# Variants of a minibinder against UPF0102 protein CLSA_c14050

The target was UPF0102 protein CLSA_c14050 from Eubacteriales.

Target sequence: MKNLNKEVGSYCEKIARTYLKKNDYNILECNFKNFLGEIDIICQKDGLIIIIEVKGRYNYDYGLPQESVNLSKQKSIIKVASSYITYNKIVNTNFRFDVIEIYLNNKNNLFKINHIKDAFRL

Starting binder sequence: GPTTDSLELNPEQLADYMIEAGKYDDPREILAKLEAALAKLDKSDGGDGATKQIISVVEFIIEKLKAAQ

Modelled complex:
């Protein structure tokens, strides 16, 4: 089961990239990593830098409570994002932290993408 | 506060998303990895609902990737 979860999770990240491209996001980085941590996707739209965390969900019921990105992960993402912004000398640009949830549930032959904008802040 | 945009995909749309994602990766490698992982599973009364869901999703993805080749 570990290998199946890992492969499906990797596929969720690829689905999220397709979603972002189709919605006119300009993808800047995929799987960006440095000594501070990693970010799944960094993209840009309308002058805004958007930091994306992708989560796969394997539930029948779309209404169940969803586990949020924990505080430790949020802190890591923020540190990596700040480092990216500083290193690339990105100025006069606001940024936002989003979560994209990919629901993989074939109960009714429908699959769902939830794009949660502004999902966390400090 | 947070706002959410939702998009539902029917099976054909999901397959299109997966095929497009596979253009940068070899889709035959993805298929082979999924088939290998599925083949290691035994049918069991001890499987939970989450495990059965994942298996069903993987079988569906395999079907759509094969149909697209």
């Amino acid at each position: 089961m570990k290998n199946l979860n890992k492969e499906v999770g990797s596929y969720c990240e690829k689905i999220a990239r397709t979603y972002l491209k189709k919605n006119d996001y300009n993808i800047l980085e995929c799987n960006f990593k440095n000594f501070l941590g990693e970010i799944d996707i960094i993209c840009q739209k309308d002058g805004l830098i958007i930091i994306i965390e992708v989560k796969g969900r394997y539930n029948y019921d779309y209404g169940l409570p969803q586990e949020s990105v924990n505080l430790s992960k949020q802190k890591s993402i923020i540190k990596v994002a700040s480092s990216y912004i500083t290193y690339n000398k990105i100025v006069n640009t606001n940024f936002r932290f989003d979560v994209i949830e990919i629901y993989l549930n074939n109960k009714n032959n429908l699959f769902k993408i939830n794009h949660i904008k502004d999902a966390f802040r400090l | 506060g947070p706002t959410t945009d939702s998009l539902e995909l029917n099976p054909e749309q999901l397959a299109d998303y997966m095929i497009e994602a596979g253009k940068y990766d070899d889709p035959r490698e993805i298929l082979a990895k999924l088939e290998a992982a599925l083949a290691k599973l035994d049918k069991s009364d001890g499987g939970d609902g989450a495990t059965k869901q994942i298996i069903s999703v993987v079988e569906f993805i395999i079907e759509k990737l094969k149909a697209a080749q």

All structures and effects on binding were computed, and none was tested experimentally.

## G1K and D25E

Swapped into the starting design, G1K and D25E left predicted binding about the same. Glu25 kept the salt bridge that Asp25 made to target Lys14, suggesting that either acid could reach it. Binder position 1 only grazed the target in both versions.

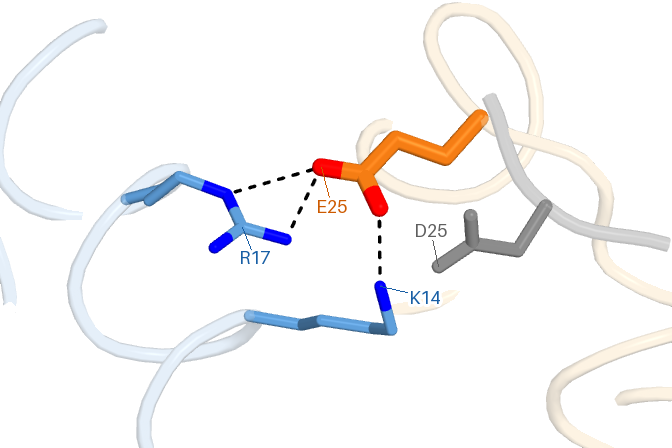
D25E near target Lys14 and Arg17, with the old side chain gray, the new one orange and target residues blue. Each close-up shows one of several predicted models, with close polar atoms joined by dashes; the text goes by what most predictions agree on, which may be fewer bonds.

## I54K

With I54K introduced, binding was expected to stay about the same, so the start remained the running best. In the binder's third helix, Ile54 had touched target Leu4 and Tyr58. Lysine kept only Tyr58, but new contacts along that helix may have compensated.

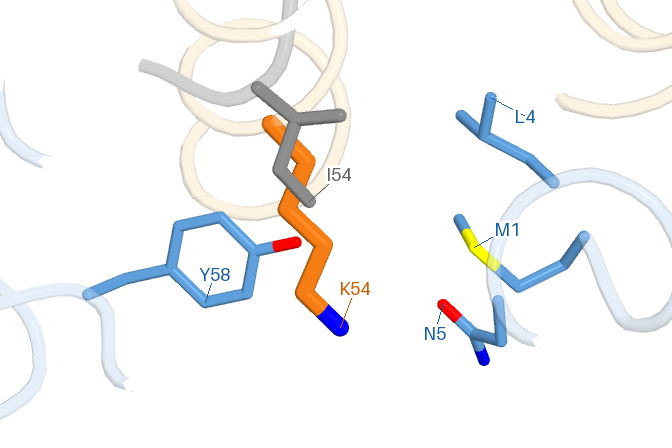
I54K near target Met1, Leu4, Asn5 and Tyr58.

## G22N

According to the structural model, G22N increased binding, and it was carried forward. Gly22, in the binder's first helix, had no lasting contact, whereas asparagine hydrogen-bonded to target Lys14. That bond may have helped, as may new contacts from binder Gln53 to target Asn106 and Phe111.

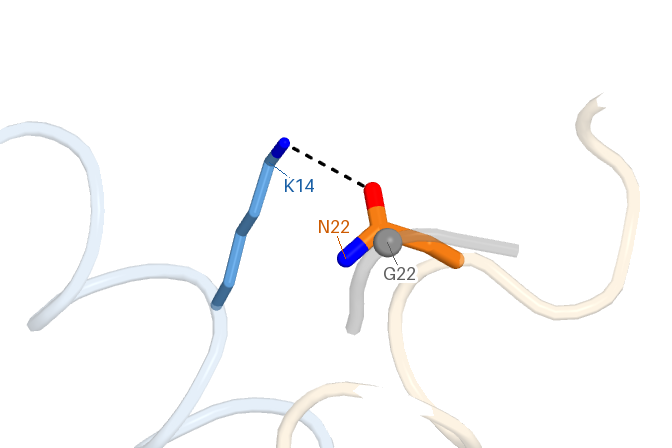
G22N beside target Lys14.

## G1Q and V57P

The binder was changed by G1Q and V57P, and the predicted result was impairment. Gln1 made no stable contact, and Pro57 lay against target Phe111 as valine had. The contacts did not explain the loss, though proline probably strained the third helix.

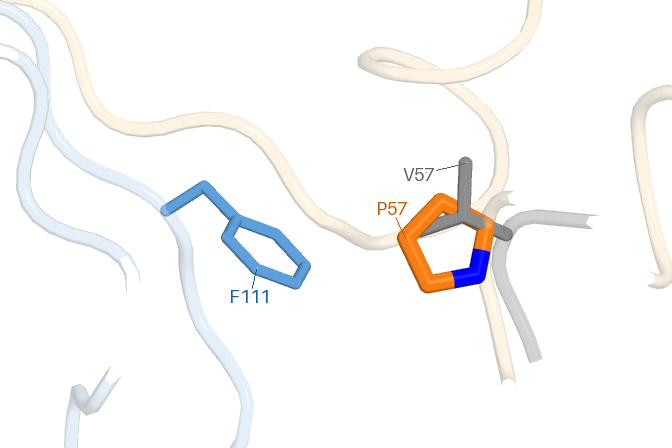
V57P beside target Phe111.

## T3Y and P11S

Placed in the running best, T3Y and P11S impaired modelled binding. On the binder's strand, Tyr3 kept the backbone hydrogen bond to target Lys117 and added packing. Ser11, however, only brushed target Asn109 and Phe111, where proline had rested, which may have outweighed that gain.

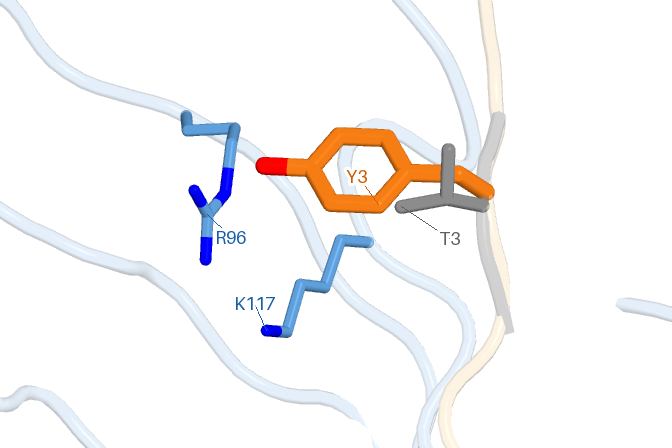
T3Y near target Arg96 and Lys117.

## Y17W, K33E and Q53M

With Y17W, K33E and Q53M introduced, binding was predicted to improve greatly, and this mutant became the running best. In the third helix, Met53 traded glutamine's hydrogen bonds to the target backbone for broader packing on target Leu104, Asn105, Asn106, Asn109 and Phe111. Binder Trp17 reached target Ile113, and binder Glu33 replaced a positive charge with a negative one near target Lys14. Any of the three could have contributed.

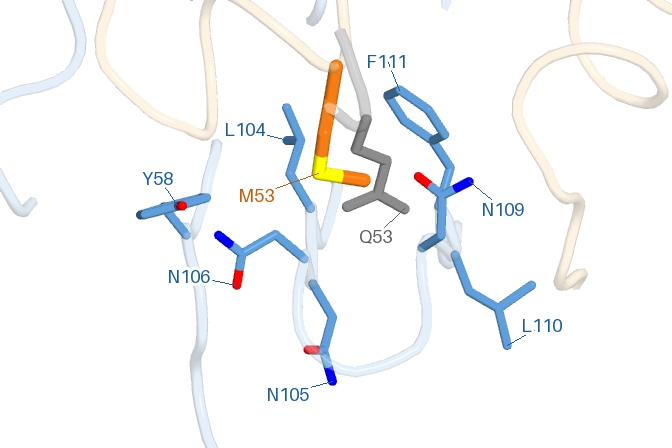
Q53M among target Tyr58, Leu104, Asn106, Asn109 and Phe111.

## L9I and I54L

In the model, L9I and I54L decreased binding. Ile9 kept the strand's backbone bond to target Phe111, and Leu54 kept isoleucine's target partners, Val8, Tyr11, Leu104 and Phe111. The binder's first helix lost contacts, so altered side-chain branching may have shifted the fit.

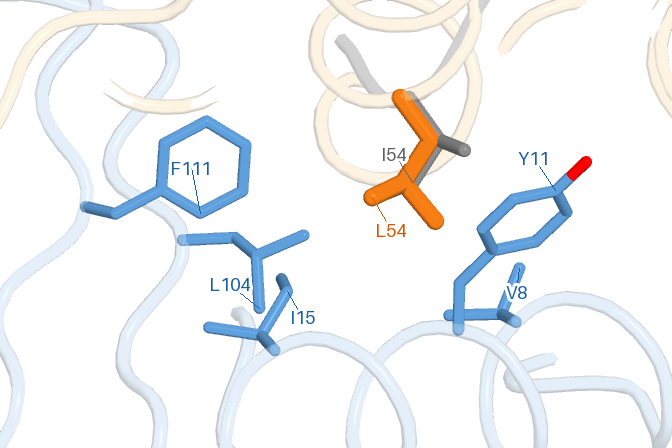
I54L among target Val8, Tyr11, Ile15, Leu104 and Phe111.

## E8Q and M53F

The binder received E8Q and M53F, and a large predicted impairment followed. On the strand, Gln8 kept target Lys112 but lost Leu110. Phe53 gained target Leu110 but lost Asn105 and Asn106, perhaps because a rigid ring followed this surface less well than flexible methionine.

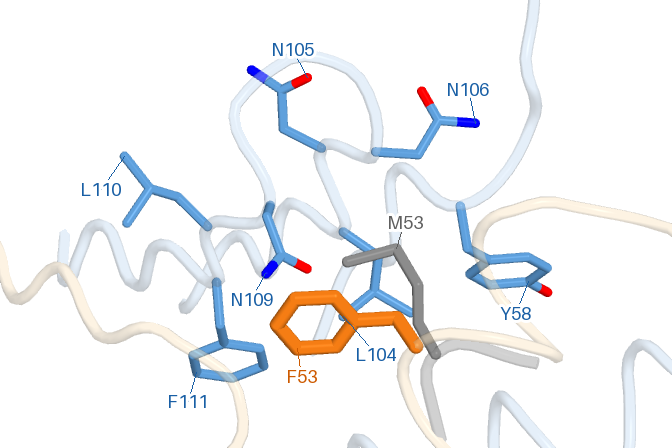
M53F among target Leu104, Asn105, Asn106, Leu110 and Phe111.

## L14S

Swapped into the running best, L14S sharply impaired predicted binding. Leu14, in the binder's first helix, had nestled against target Ile15 and Phe111. Serine instead hydrogen-bonded to target Tyr11, apparently poor compensation for uncovering a hydrophobic patch.

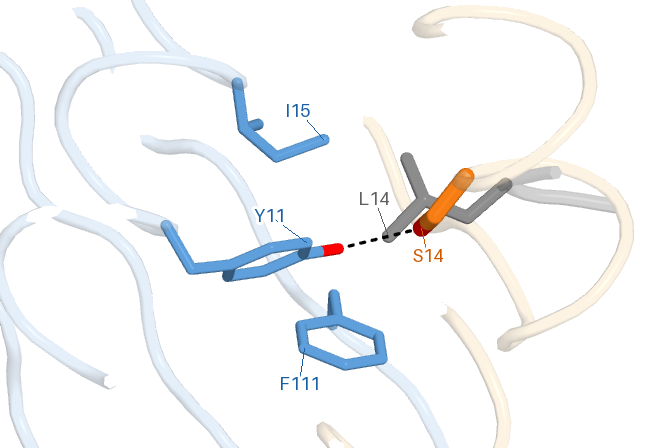
L14S near target Tyr11, Ile15 and Phe111.

## D5L, T51Y and I54F

With D5L, T51Y and I54F introduced, binding was expected to weaken greatly. Leu5 kept the strand pairing but lost the salt bridge to target Lys117. Tyr51 exchanged a hydrogen bond to target Asn5 for packing on Leu4, while binder Phe54 kept isoleucine's partners. Lost polar contacts or crowding could have been responsible.

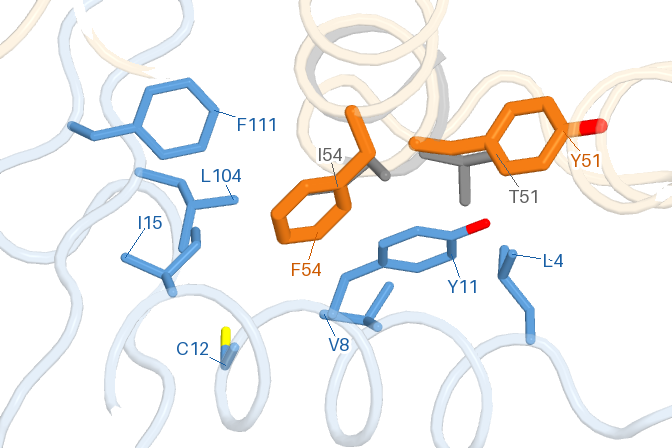
I54F and T51Y near target Leu4, Val8, Tyr11, Leu104 and Phe111.

## N22I, E33Q and M53W

According to the model, N22I, E33Q and M53W greatly decreased binding. Ile22 lost asparagine's hydrogen bond to target Lys21, and binder Gln33 removed the charge near target Lys14. Trp53 lost target Leu104 and Asn105, again consistent with a ring fitting poorly, though no edit was isolated.

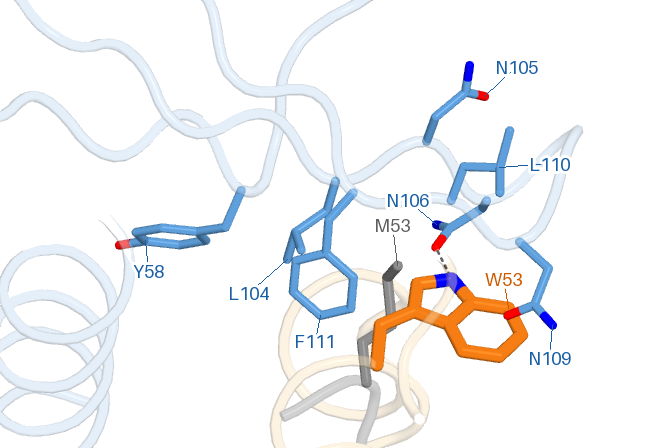
M53W among target Leu104, Asn105, Asn106, Asn109 and Phe111.

## A21I and K40E

The binder was changed by A21I and K40E, and the computed result was severe impairment. Binder Ala21 had sat against target Lys22, and binder Lys40 against target Glu7. The mutant could not be placed reliably, so crowding by isoleucine and repulsion between the glutamates remained conjectures.

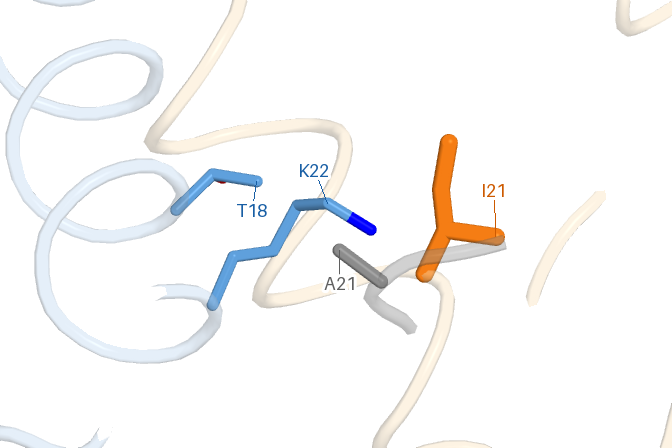
A21I laid onto the earlier design's pose, near target Thr18 and Lys22.

## W17Y and L34E

Placed in the running best, W17Y and L34E boosted predicted binding, and both were carried forward. In the second helix, Leu34 had only skimmed target Lys14. Glutamate formed a salt bridge with it, and both touched and hydrogen-bonded to target Tyr11. The restored binder Tyr17 lost target Ile113 but hydrogen-bonded to Asn23, so better polar pairing at either site may have helped.

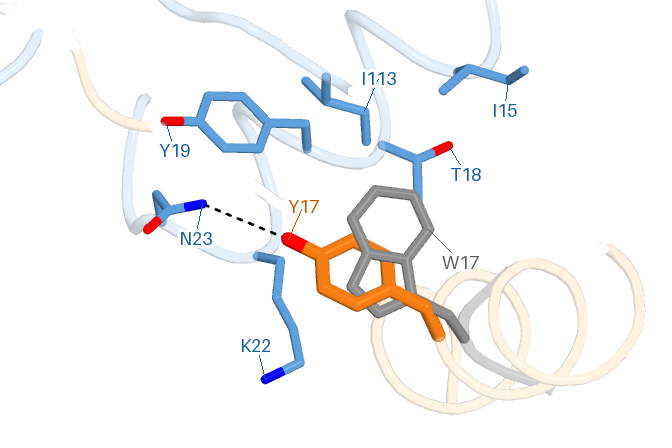
W17Y among target Thr18, Tyr19, Lys22, Asn23 and Ile113.

## T3V

With T3V introduced, modelled binding stayed about the same, and the edit was not kept. This strand position bonded to target Lys117 through its backbone, which valine could do as readily as threonine.

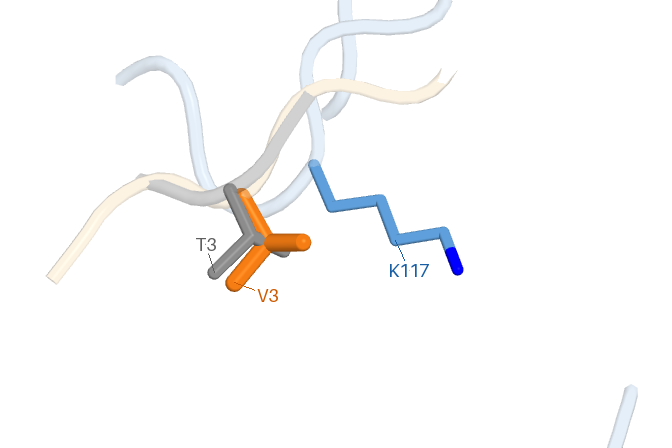
T3V beside target Lys117.

## E34I and L41V

In the structural model, E34I and L41V decreased binding. Val41 still touched target Glu7, as leucine had, but binder Ile34 lost glutamate's hold on target Tyr11 and Lys14. That loss seemed the likelier cause, although the edits were not separated.

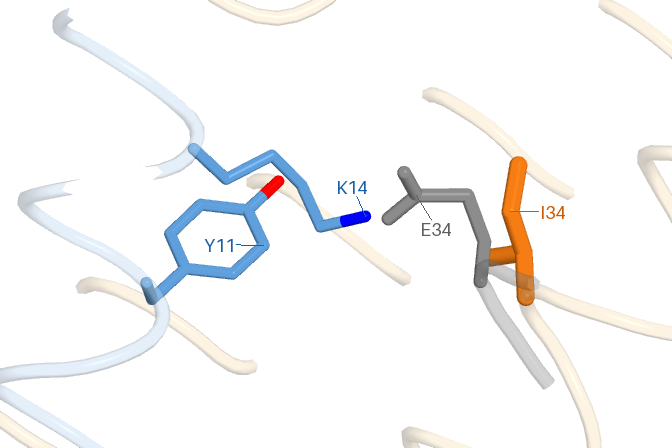
E34I near target Tyr11 and Lys14.

## T4R and M18D

The binder received T4R and M18D, with no net predicted effect, and neither was kept. Asp18 gave up methionine's packing on target Tyr11 and Ile15 for a salt bridge to Lys14 and a hydrogen bond to Thr18. Binder Arg4 engaged target Gln66 and Ile116, where threonine had made little contact. Gains and losses may have cancelled.

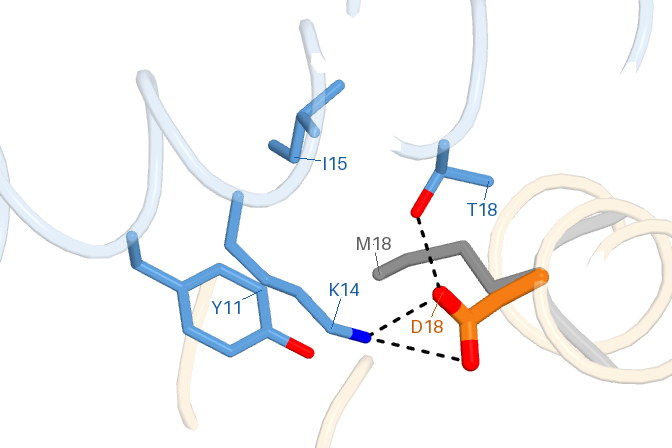
M18D among target Tyr11, Lys14, Ile15 and Thr18.

## P2H, E33Y and A37W

Swapped into the running best, P2H, E33Y and A37W did not appreciably alter predicted binding and were set aside. His2 settled against target Ile116 and Asp118, and the two new aromatic residues spread over target Glu7, Ser10, Tyr11 and Lys14. Binder positions 33 and 34 both lost their salt bridges to target Lys14, possibly offsetting the extra packing.

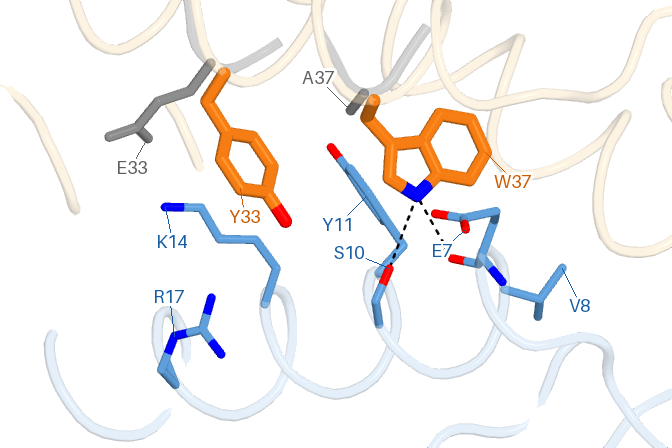
A37W and E33Y near target Glu7, Ser10, Tyr11 and Lys14.

## K40Y

With K40Y introduced, binding was expected to stay about the same, and the running best stood. In the second helix, tyrosine leaned on target Glu7 as lysine had, suggesting that a positive charge was dispensable there.

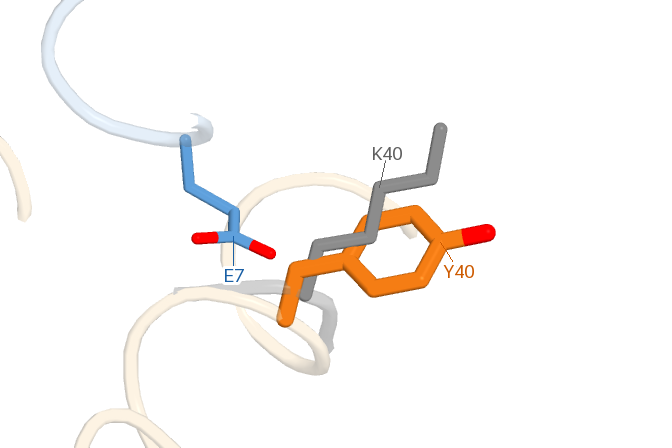
K40Y beside target Glu7.

## The overall best design

The best design came from the W17Y and L34E mutant. It differed from the start by G22N, K33E, L34E and Q53M, and was predicted to bind far better, with a confidently modelled interface.

Final binder sequence: GPTTDSLELNPEQLADYMIEANKYDDPREILAEEEAALAKLDKSDGGDGATKMIISVVEFIIEKLKAAQ

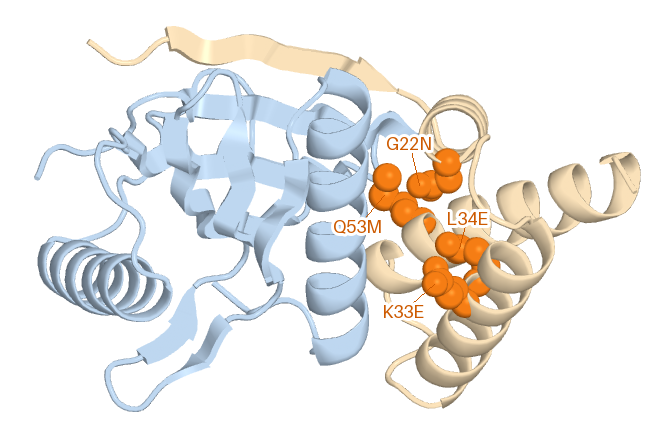
The final complex, with the target pale blue, the binder pale orange and side chains that differ from the start as orange spheres.

## What the target wants from a binder

The predictions favored a binder whose strand paired, through the backbone at positions 3, 5, 7 and 9, with target Lys117, His115, Ile113 and Phe111. Beside it, they favored aliphatic side chains around target Phe111: leucine at binder position 14, flexible methionine at 53 and isoleucine at 54, although lysine at 54 was tolerated in the starting design.

Along the target's helix, they favored polar partners: asparagine at binder position 22, and glutamates at 33 and 34 facing target Lys14, with the latter also bonding to Tyr11. An aromatic residue at binder position 17 covered target Thr18, Tyr19 and Lys22.

The clearest edit to avoid was serine at binder position 14. On the weaker evidence of combined edits, the predictions also disfavored rings at 53, leucine or phenylalanine at 54, proline at 57, loss of the acids at 5 or 34, and A21I together with K40E.